Substitutions in a minibinder against a bacterial N-acetyltransferase

Target sequence: MASHLDGLPQSQRIKTLHALGAKEQAQLYEAAAEAEPLDLDFFVPPEIGHEREVIHHGRNSQPAFRDFQKRWARPTGRPGQLYGYNETAVRPLIGPGYFVARLTEPEGEDPRGAVVVDYFMVPEGPVPTGWPEVRPNHRGLQRFIYNNSRDYMRRVSDHCSIGIAYRQEKRVMGYFVLCRHETR

Starting binder sequence: NKKIEFIVKKVEEIIKELDLDELIKAIFYLLEIYEKFDEEGKIDEEDEELFQQAVIAFIEQIEKKIEEAKQ

Folding the sequences together gives this model.
């Protein structure tokens, strides 16, 4: 799967990954346990400067928020963290769902995934220009979508990853796949 | 809380009959109900899950209506 995906033109890679249904995503997540662990540089490549946006095109295993983007940035002065939020067609209605991404403790060794997207945390410093206002995840409709959630990420290929979404660290809410957008 | 359970279920029953404007009003009405009960300390884990399920169902229908409007 990995070498095939990385050999495709970007638009076809995204299309192939996003054609996976819920059962296929669950199977892919299980198979991805054998892959090389992710690190933060996977999500924001090291050549990208601080406070510069990197887009990952997403597809949920569930019908709600079927297509979305996670947008990520490396914050200034916060080693070991990335900031990010969720861009969706309904973002003006529900809110941006900001998160902080980090290695799982200890040292990326959580079996669910080496990187956690942590909705218990929101950016405490600058975000890229043009991003929505940072809001706590417990406010408004975000309470029901993003609050008390963590996503655990596994590598699929050099551009693609899969996450398992936990609520309250106990209830699996579903899976989603991401494909990093390449600009150069 | 059985009062919450009743209200949430009644609201969910009408989702498919609402137009986009009504869906947006209904989802914020649901949030208002939630905030009132939360302020009174009447929200438990089961209640949170009920509200979550309802909000997600409204979002699905809202997304559907938005997509239909583009065509």
């Amino acid at each position: 799967m990995a070498s095939h995906l990385d050999g495709l033109p970007q638009s076809q890679r995204i299309k192939t990954l996003h054609a996976l249904g819920a059962k296929e995503q669950a199977q892919l997540y299980e198979a991805a346990a054998e892959a090389e662990p992710l690190d933060l540089d996977f999500f924001v490549p090291p050549e990208i400067g601080h406070e510069r946006e990197v887009i990952h095109h997403g597809r949920n295993s569930q019908p709600a928020f079927r297509d979305f983007q996670k947008r990520w940035a490396r914050p200034t002065g916060r080693p070991g963290q990335l900031y990010g939020y969720n861009e969706t067609a309904v973002r003006p209605l529900i809110g941006p769902g900001y998160f902080v991404a980090r290695l799982t403790e200890p040292e990326g060794e959580d079996p669910r995934g080496a990187v956690v997207v942590d909705y218990f945390m929101v950016p405490e410093g600058p975000v890229p220009t043009g991003w929505p206002e940072v809001r706590p995840n417990h406010r408004g409709l975000q309470r029901f979508i993003y609050n008390n959630s963590r996503d655990y990420m596994r590598r699929v290929s050099d551009h693609c990853s899969i996450g398992i979404a936990y609520r309250q660290e106990k209830r699996v809410m579903g899976y989603f796949v991401l494909c990093r957008h390449e600009t150069r | 809380n059985k009062k919450i359970e009743f209200i949430v279920k009644k609201v969910e029953e009408i989702i498919k009959e609402l137009d986009l404007d009504e869906l947006i009003k209904a989802i914020f009405y649901l949030l208002e109900i939630y905030e009132k009960f939360d302020e009174e300390g009447k929200i438990d884990e089961e209640d949170e899950e009920l509200f979550q399920q309802a909000v997600i169902a409204f979002i699905e229908q809202i997304e559907k209506k938005i997509e239909e409007a583009k065509q």

All structures and effects here come from comparing computed models, not from measurement.

1. Problem: What does E48Q do to the starting binder, the initial parent sequence? Solution: Predicted affinity decreases. Glu48, in binder helix 3, forms a salt bridge with the target's Arg143, whereas neutral Gln48 finds no lasting partner. Losing the charge pair probably accounts for the drop, and the parent sequence is kept.

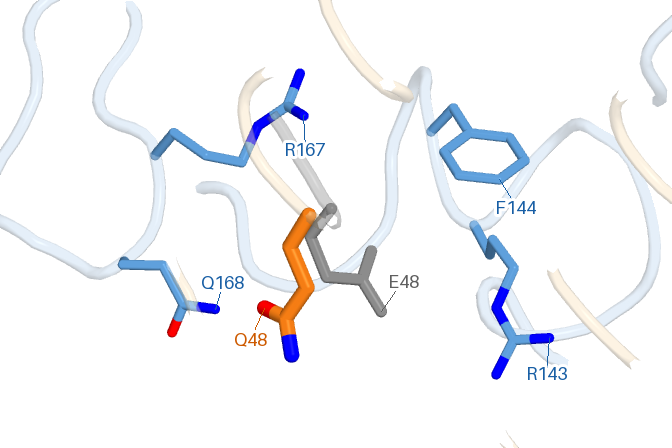
E48Q near target Arg143 and Phe144, with the old side chain gray, the new one orange and target residues blue. Here and below, any dashes link polar atoms that lie close in one sampled model; the text counts only contacts that most of the models share.

2. Problem: How does F51L, also in helix 3, fare? Solution: Predicted affinity is essentially unchanged, so the substitution is not adopted. Both side chains rest against the target's Phe144, which suggests that this hydrophobic contact does not need an aromatic ring.

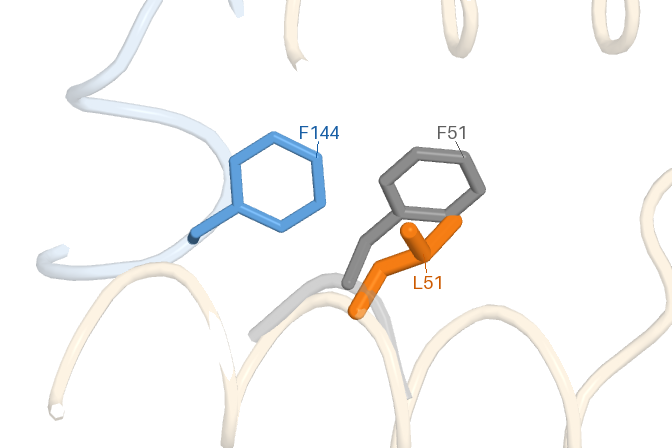
F51L beside target Phe144.

3. Problem: What follows from E63L, further along helix 3? Solution: The mutant is predicted to bind about as well as the parent sequence, which stays. Glu63 hydrogen-bonds to the backbone of target Phe65, while Leu63 lies against target Phe65 and Val90. The nonpolar contact may compensate for the lost bond.

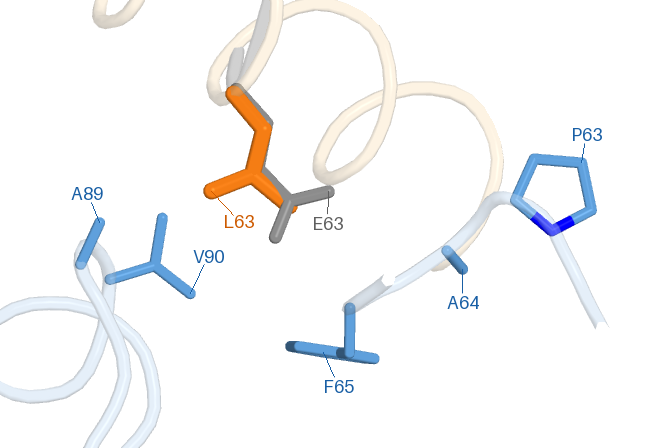
E63L with target Phe65, Ala89 and Val90.

4. Problem: What happens with I66V, late in helix 3? Solution: This substitution is expected to reduce affinity and is dropped. Ile66 only grazes the target's Val90, and the shorter valine has no consistent target contact. Even that light touch may be useful, although binder Glu63 now leans on Val90.

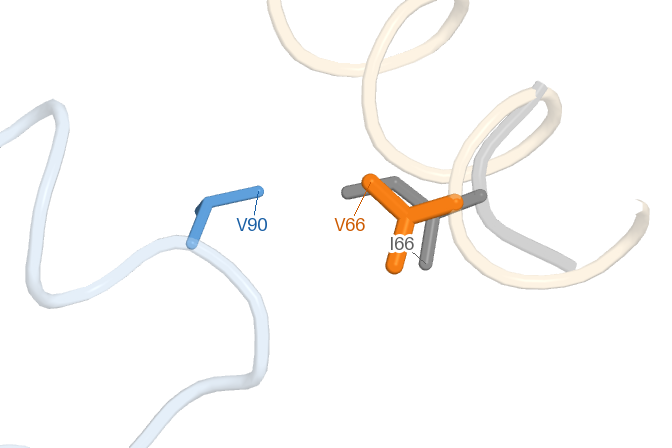
I66V near target Val90.

5. Problem: How does E63R compare with the parent sequence? Solution: Predicted affinity decreases sharply, and Glu63 stays. Arg63 gives up the hydrogen bond to the target's Phe65 backbone and merely brushes target Pro63, Ala64 and Val90. Unlike leucine, the long, positive side chain seems to offer little in exchange.

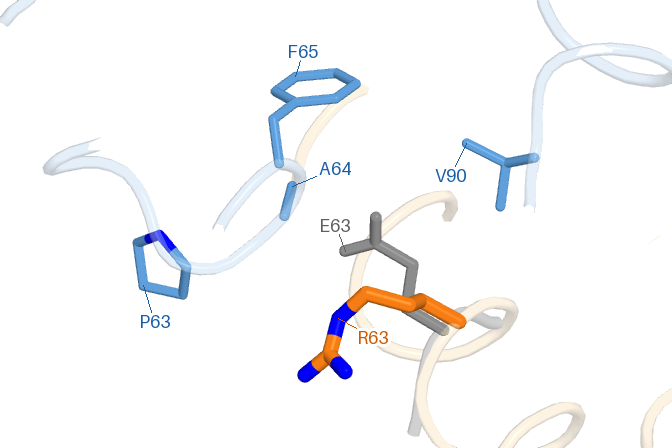
E63R with target Pro63, Ala64, Phe65 and Val90.

6. Problem: What is the effect of I59V in helix 3? Solution: Predicted affinity increases, and this mutant becomes the parent sequence. Valine sits against the target's Phe65 and Ile94, just as isoleucine does, so the contacts do not explain the gain. The smaller side chain may simply fit this hydrophobic spot more comfortably.

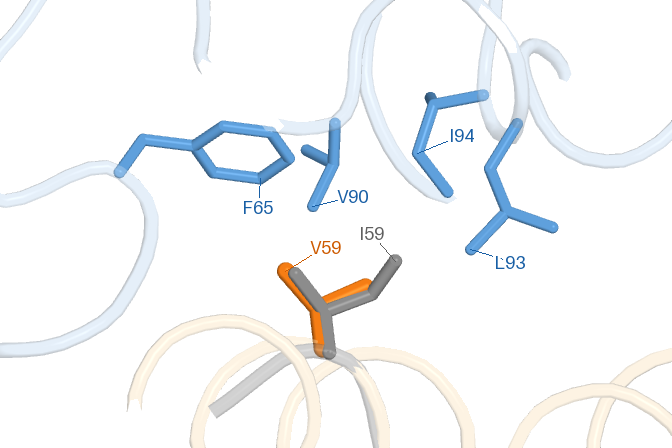
I59V with target Phe65, Leu93 and Ile94.

7. Problem: What does I56Y, a turn earlier in helix 3, do? Solution: It is expected to enhance affinity, and it joins I59V in the parent sequence. Ile56 only skims target Ala64 and Ile145, whereas the larger tyrosine settles against Ile145, a plausible source of the gain. Binder Leu31 also reaches target Phe144. The improvement comes despite lost contacts between binder Gln52 and Phe144, and between binder Val55 and target Leu141. Even the Glu48 salt bridge disappears, so it is apparently not always needed.

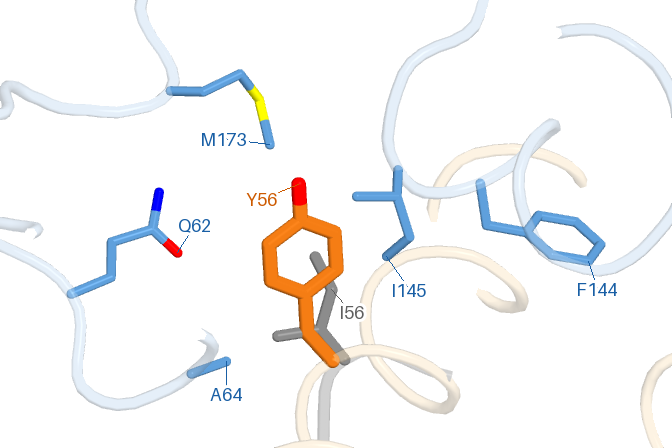
I56Y with target Ala64, Phe144 and Ile145.

8. Problem: How does L31N, in binder helix 2, fare? Solution: Predicted affinity holds about level, and Leu31 is retained. Asparagine keeps leucine's contacts with target Gly140, Leu141 and Phe144 and adds a hydrogen bond to target Arg143, which also pairs with binder Glu35. These polar gains may only offset the cost of placing an amide against nonpolar residues.

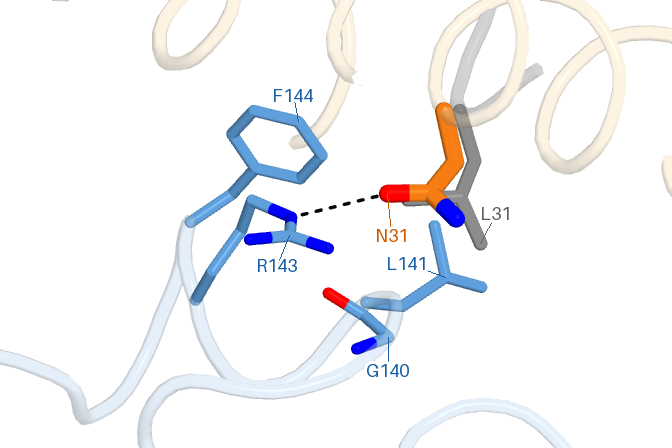
L31N with target Gly140, Leu141, Arg143 and Phe144.

9. Problem: What comes of E63Q? Solution: The mutant is predicted to bind worse and is set aside. Gln63 preserves the hydrogen bond to the target's Phe65 backbone. Elsewhere, binder Glu48 regains its salt bridge and binder Gln52 leaves target Arg167. Glutamate's charge may strengthen the backbone bond, but since uncharged leucine was tolerated in the starting binder, charge cannot be the whole explanation.

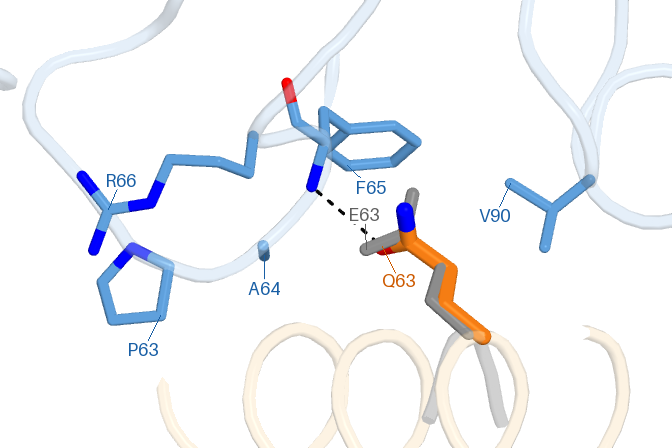
E63Q with target Ala64, Phe65 and Arg66.

10. Problem: What does F28K do in helix 2? Solution: Predicted affinity hardly moves, so the parent sequence stands. Phe28 touches target Leu93 and Leu141, while lysine reaches only Leu93, presumably through its hydrocarbon stem. Binder Ile62 loses Leu93, but binder Glu48 and Gln52 recover contacts with target Arg143 and Phe144, respectively. The ring appears dispensable.

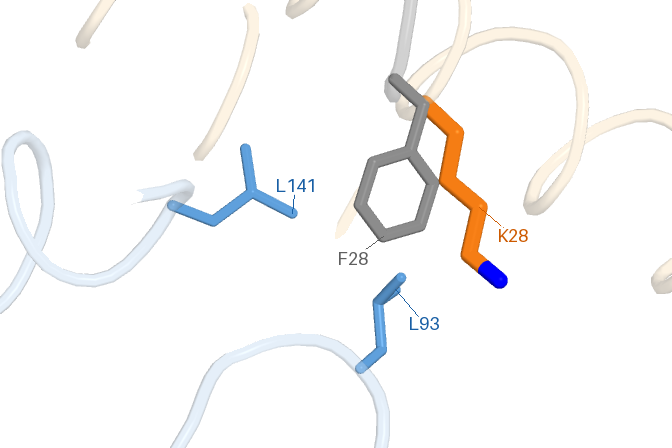
F28K with target Leu93 and Leu141.

11. Problem: What is the result of Y34K, further along helix 2? Solution: A large decrease in predicted affinity rules it out. Tyr34 lies against target Arg143 and Phe144 and hydrogen-bonds to the arginine. Lysine keeps the Phe144 contact but brings a positive charge close to Arg143. Both repulsion and the missing ring could contribute.

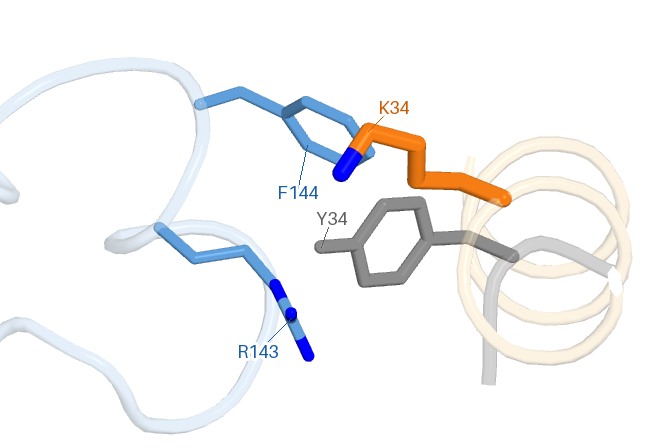
Y34K with target Arg143 and Phe144.

12. Problem: How does F28Y compare? Solution: No real change in affinity is expected, and Phe28 remains. Like lysine, tyrosine keeps target Leu93 and loses target Leu141. Together, these mutants suggest that position 28 need not reach Leu141.

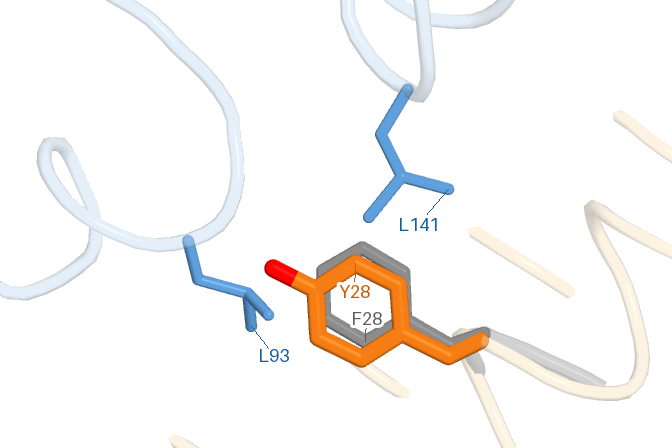
F28Y with target Leu93 and Leu141.

13. Problem: What happens with Q52L in helix 3? Solution: Predicted affinity decreases, so the substitution is not carried forward. Gln52 rests on target Arg167 and hydrogen-bonds to target Arg171 and the Phe144 backbone. Leucine touches Arg167 and target Met173, but its side chain cannot form hydrogen bonds, which probably explains the loss. Binder Leu31 also slips off Phe144.

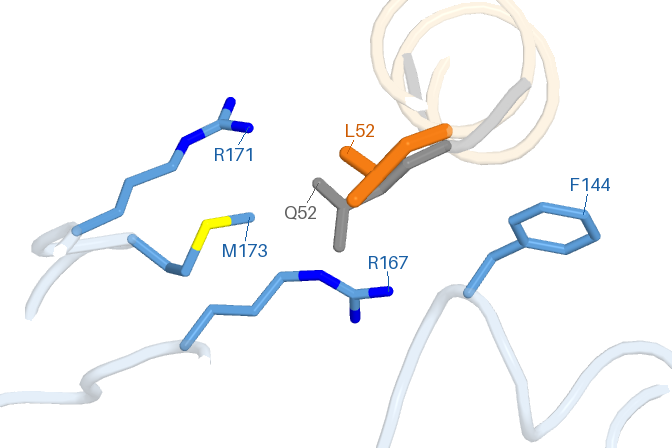
Q52L with target Phe144, Arg167, Arg171 and Met173.

14. Problem: What is the effect of E63W? Solution: This mutant is predicted to bind far worse and is discarded. Tryptophan spreads across target Phe65, Asp67, Thr88, Ala89 and Val90, but the Phe65 backbone bond is gone. Farther away, binder Gln52 loses its hydrogen bond to target Phe144, and binder Leu31 loses touch with that residue. The bulky ring may shift the binder's seating, so broader contact need not mean a better fit.

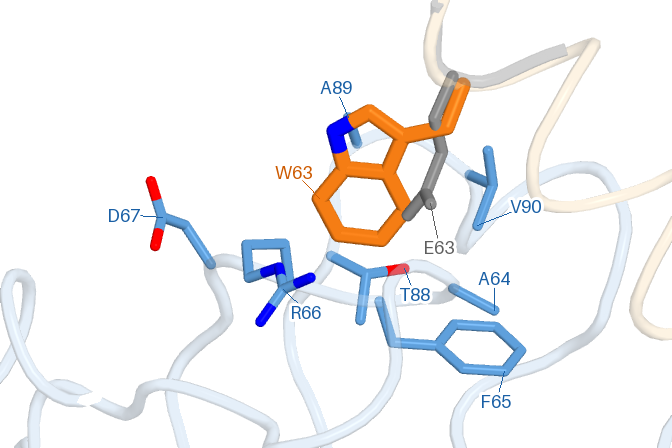
E63W with target Phe65, Asp67, Thr88, Ala89 and Val90.

15. Problem: What does I62L do in helix 3? Solution: It leaves predicted affinity much the same, and Ile62 is kept. Either isomer nestles against target Leu93, which suggests that branching matters little here. A new contact between binder Val55 and target Ile145 brings no evident benefit.

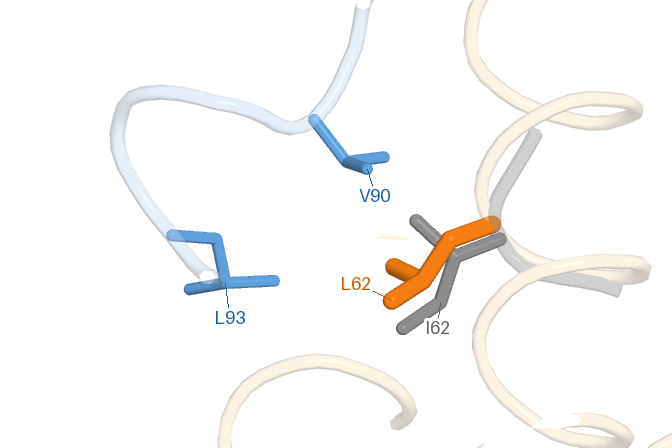
I62L with target Val90 and Leu93.

16. Problem: How does E63F fare? Solution: It is expected to reduce affinity greatly, leaving the parent sequence in place. Phenylalanine trades the bond to the target's Phe65 backbone for contact with target Ala89 and Val90. As with tryptophan, binder Leu31 comes away from target Phe144. Since leucine also forgoes the bond without penalty, ring size or shape is the likelier problem.

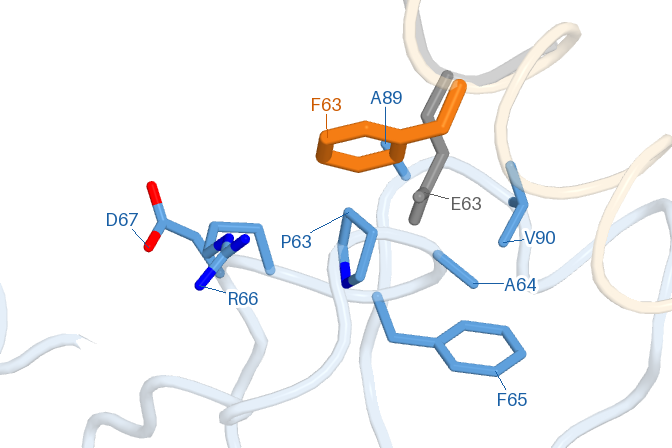
E63F with target Phe65, Ala89 and Val90.

17. Problem: What follows from Y34D? Solution: Predicted affinity decreases steeply, and Tyr34 stays. Aspartate forms a salt bridge with target Arg143 and still touches target Phe144, but it lacks tyrosine's close packing against the arginine. As with Y34K, binder Gln52 also loses target Arg167. Because either charge does badly, the aromatic ring probably matters more than charge pairing.

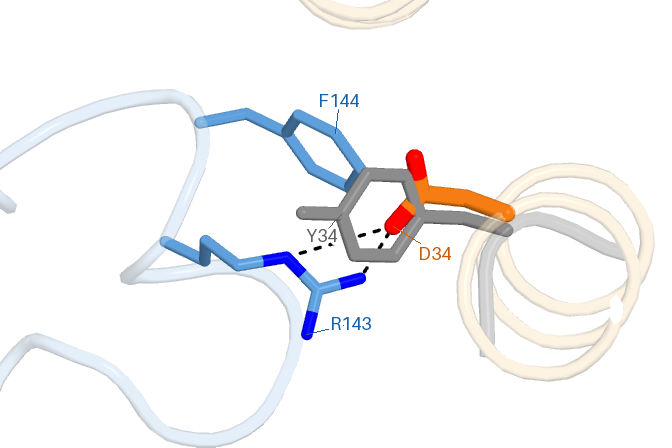
Y34D with target Arg143 and Phe144.

The best design overall is I56Y+I59V, which has a confidently modelled interface and is predicted to bind better than the starting binder.

Final binder sequence: NKKIEFIVKKVEEIIKELDLDELIKAIFYLLEIYEKFDEEGKIDEEDEELFQQAVYAFVEQIEKKIEEAKQ

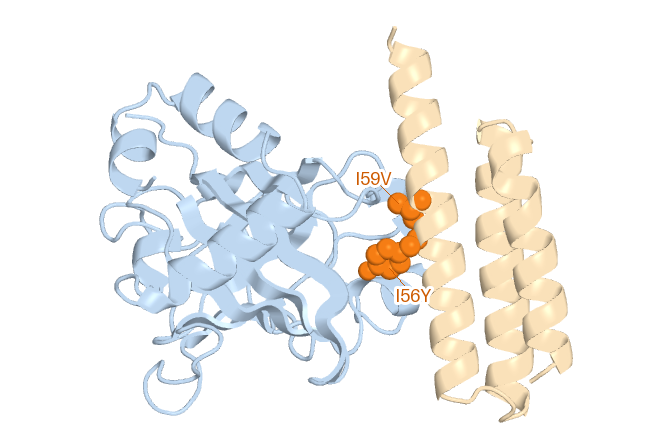
The final complex, with the target pale blue, the binder pale orange and the side chains that differ from the start as orange spheres.

For this target, the predictions favor a largely hydrophobic face on binder helices 2 and 3, covering target Phe65, Leu93, Ile94, Leu141, Phe144 and Ile145. They prefer a large ring at binder position 56, with tyrosine against Ile145, and the smaller valine at 59, against Phe65 and Ile94. Isoleucine does better than valine at 66. Binder positions 28, 31, 51 and 62 tolerate the alternatives tried, without gain.

Among polar contacts, the predictions favor binder Tyr34 against target Arg143 and Phe144, Gln52 hydrogen-bonded to the Phe144 backbone and Arg171, and Glu63 at the Phe65 backbone, where leucine is also tolerated in the starting binder. Glutamate is preferred to glutamine at 48, although its salt bridge comes and goes. The changes to avoid, according to the models, are a charged residue at 34, leucine at 52, and glutamine or, above all, arginine or a bulky aromatic residue at 63.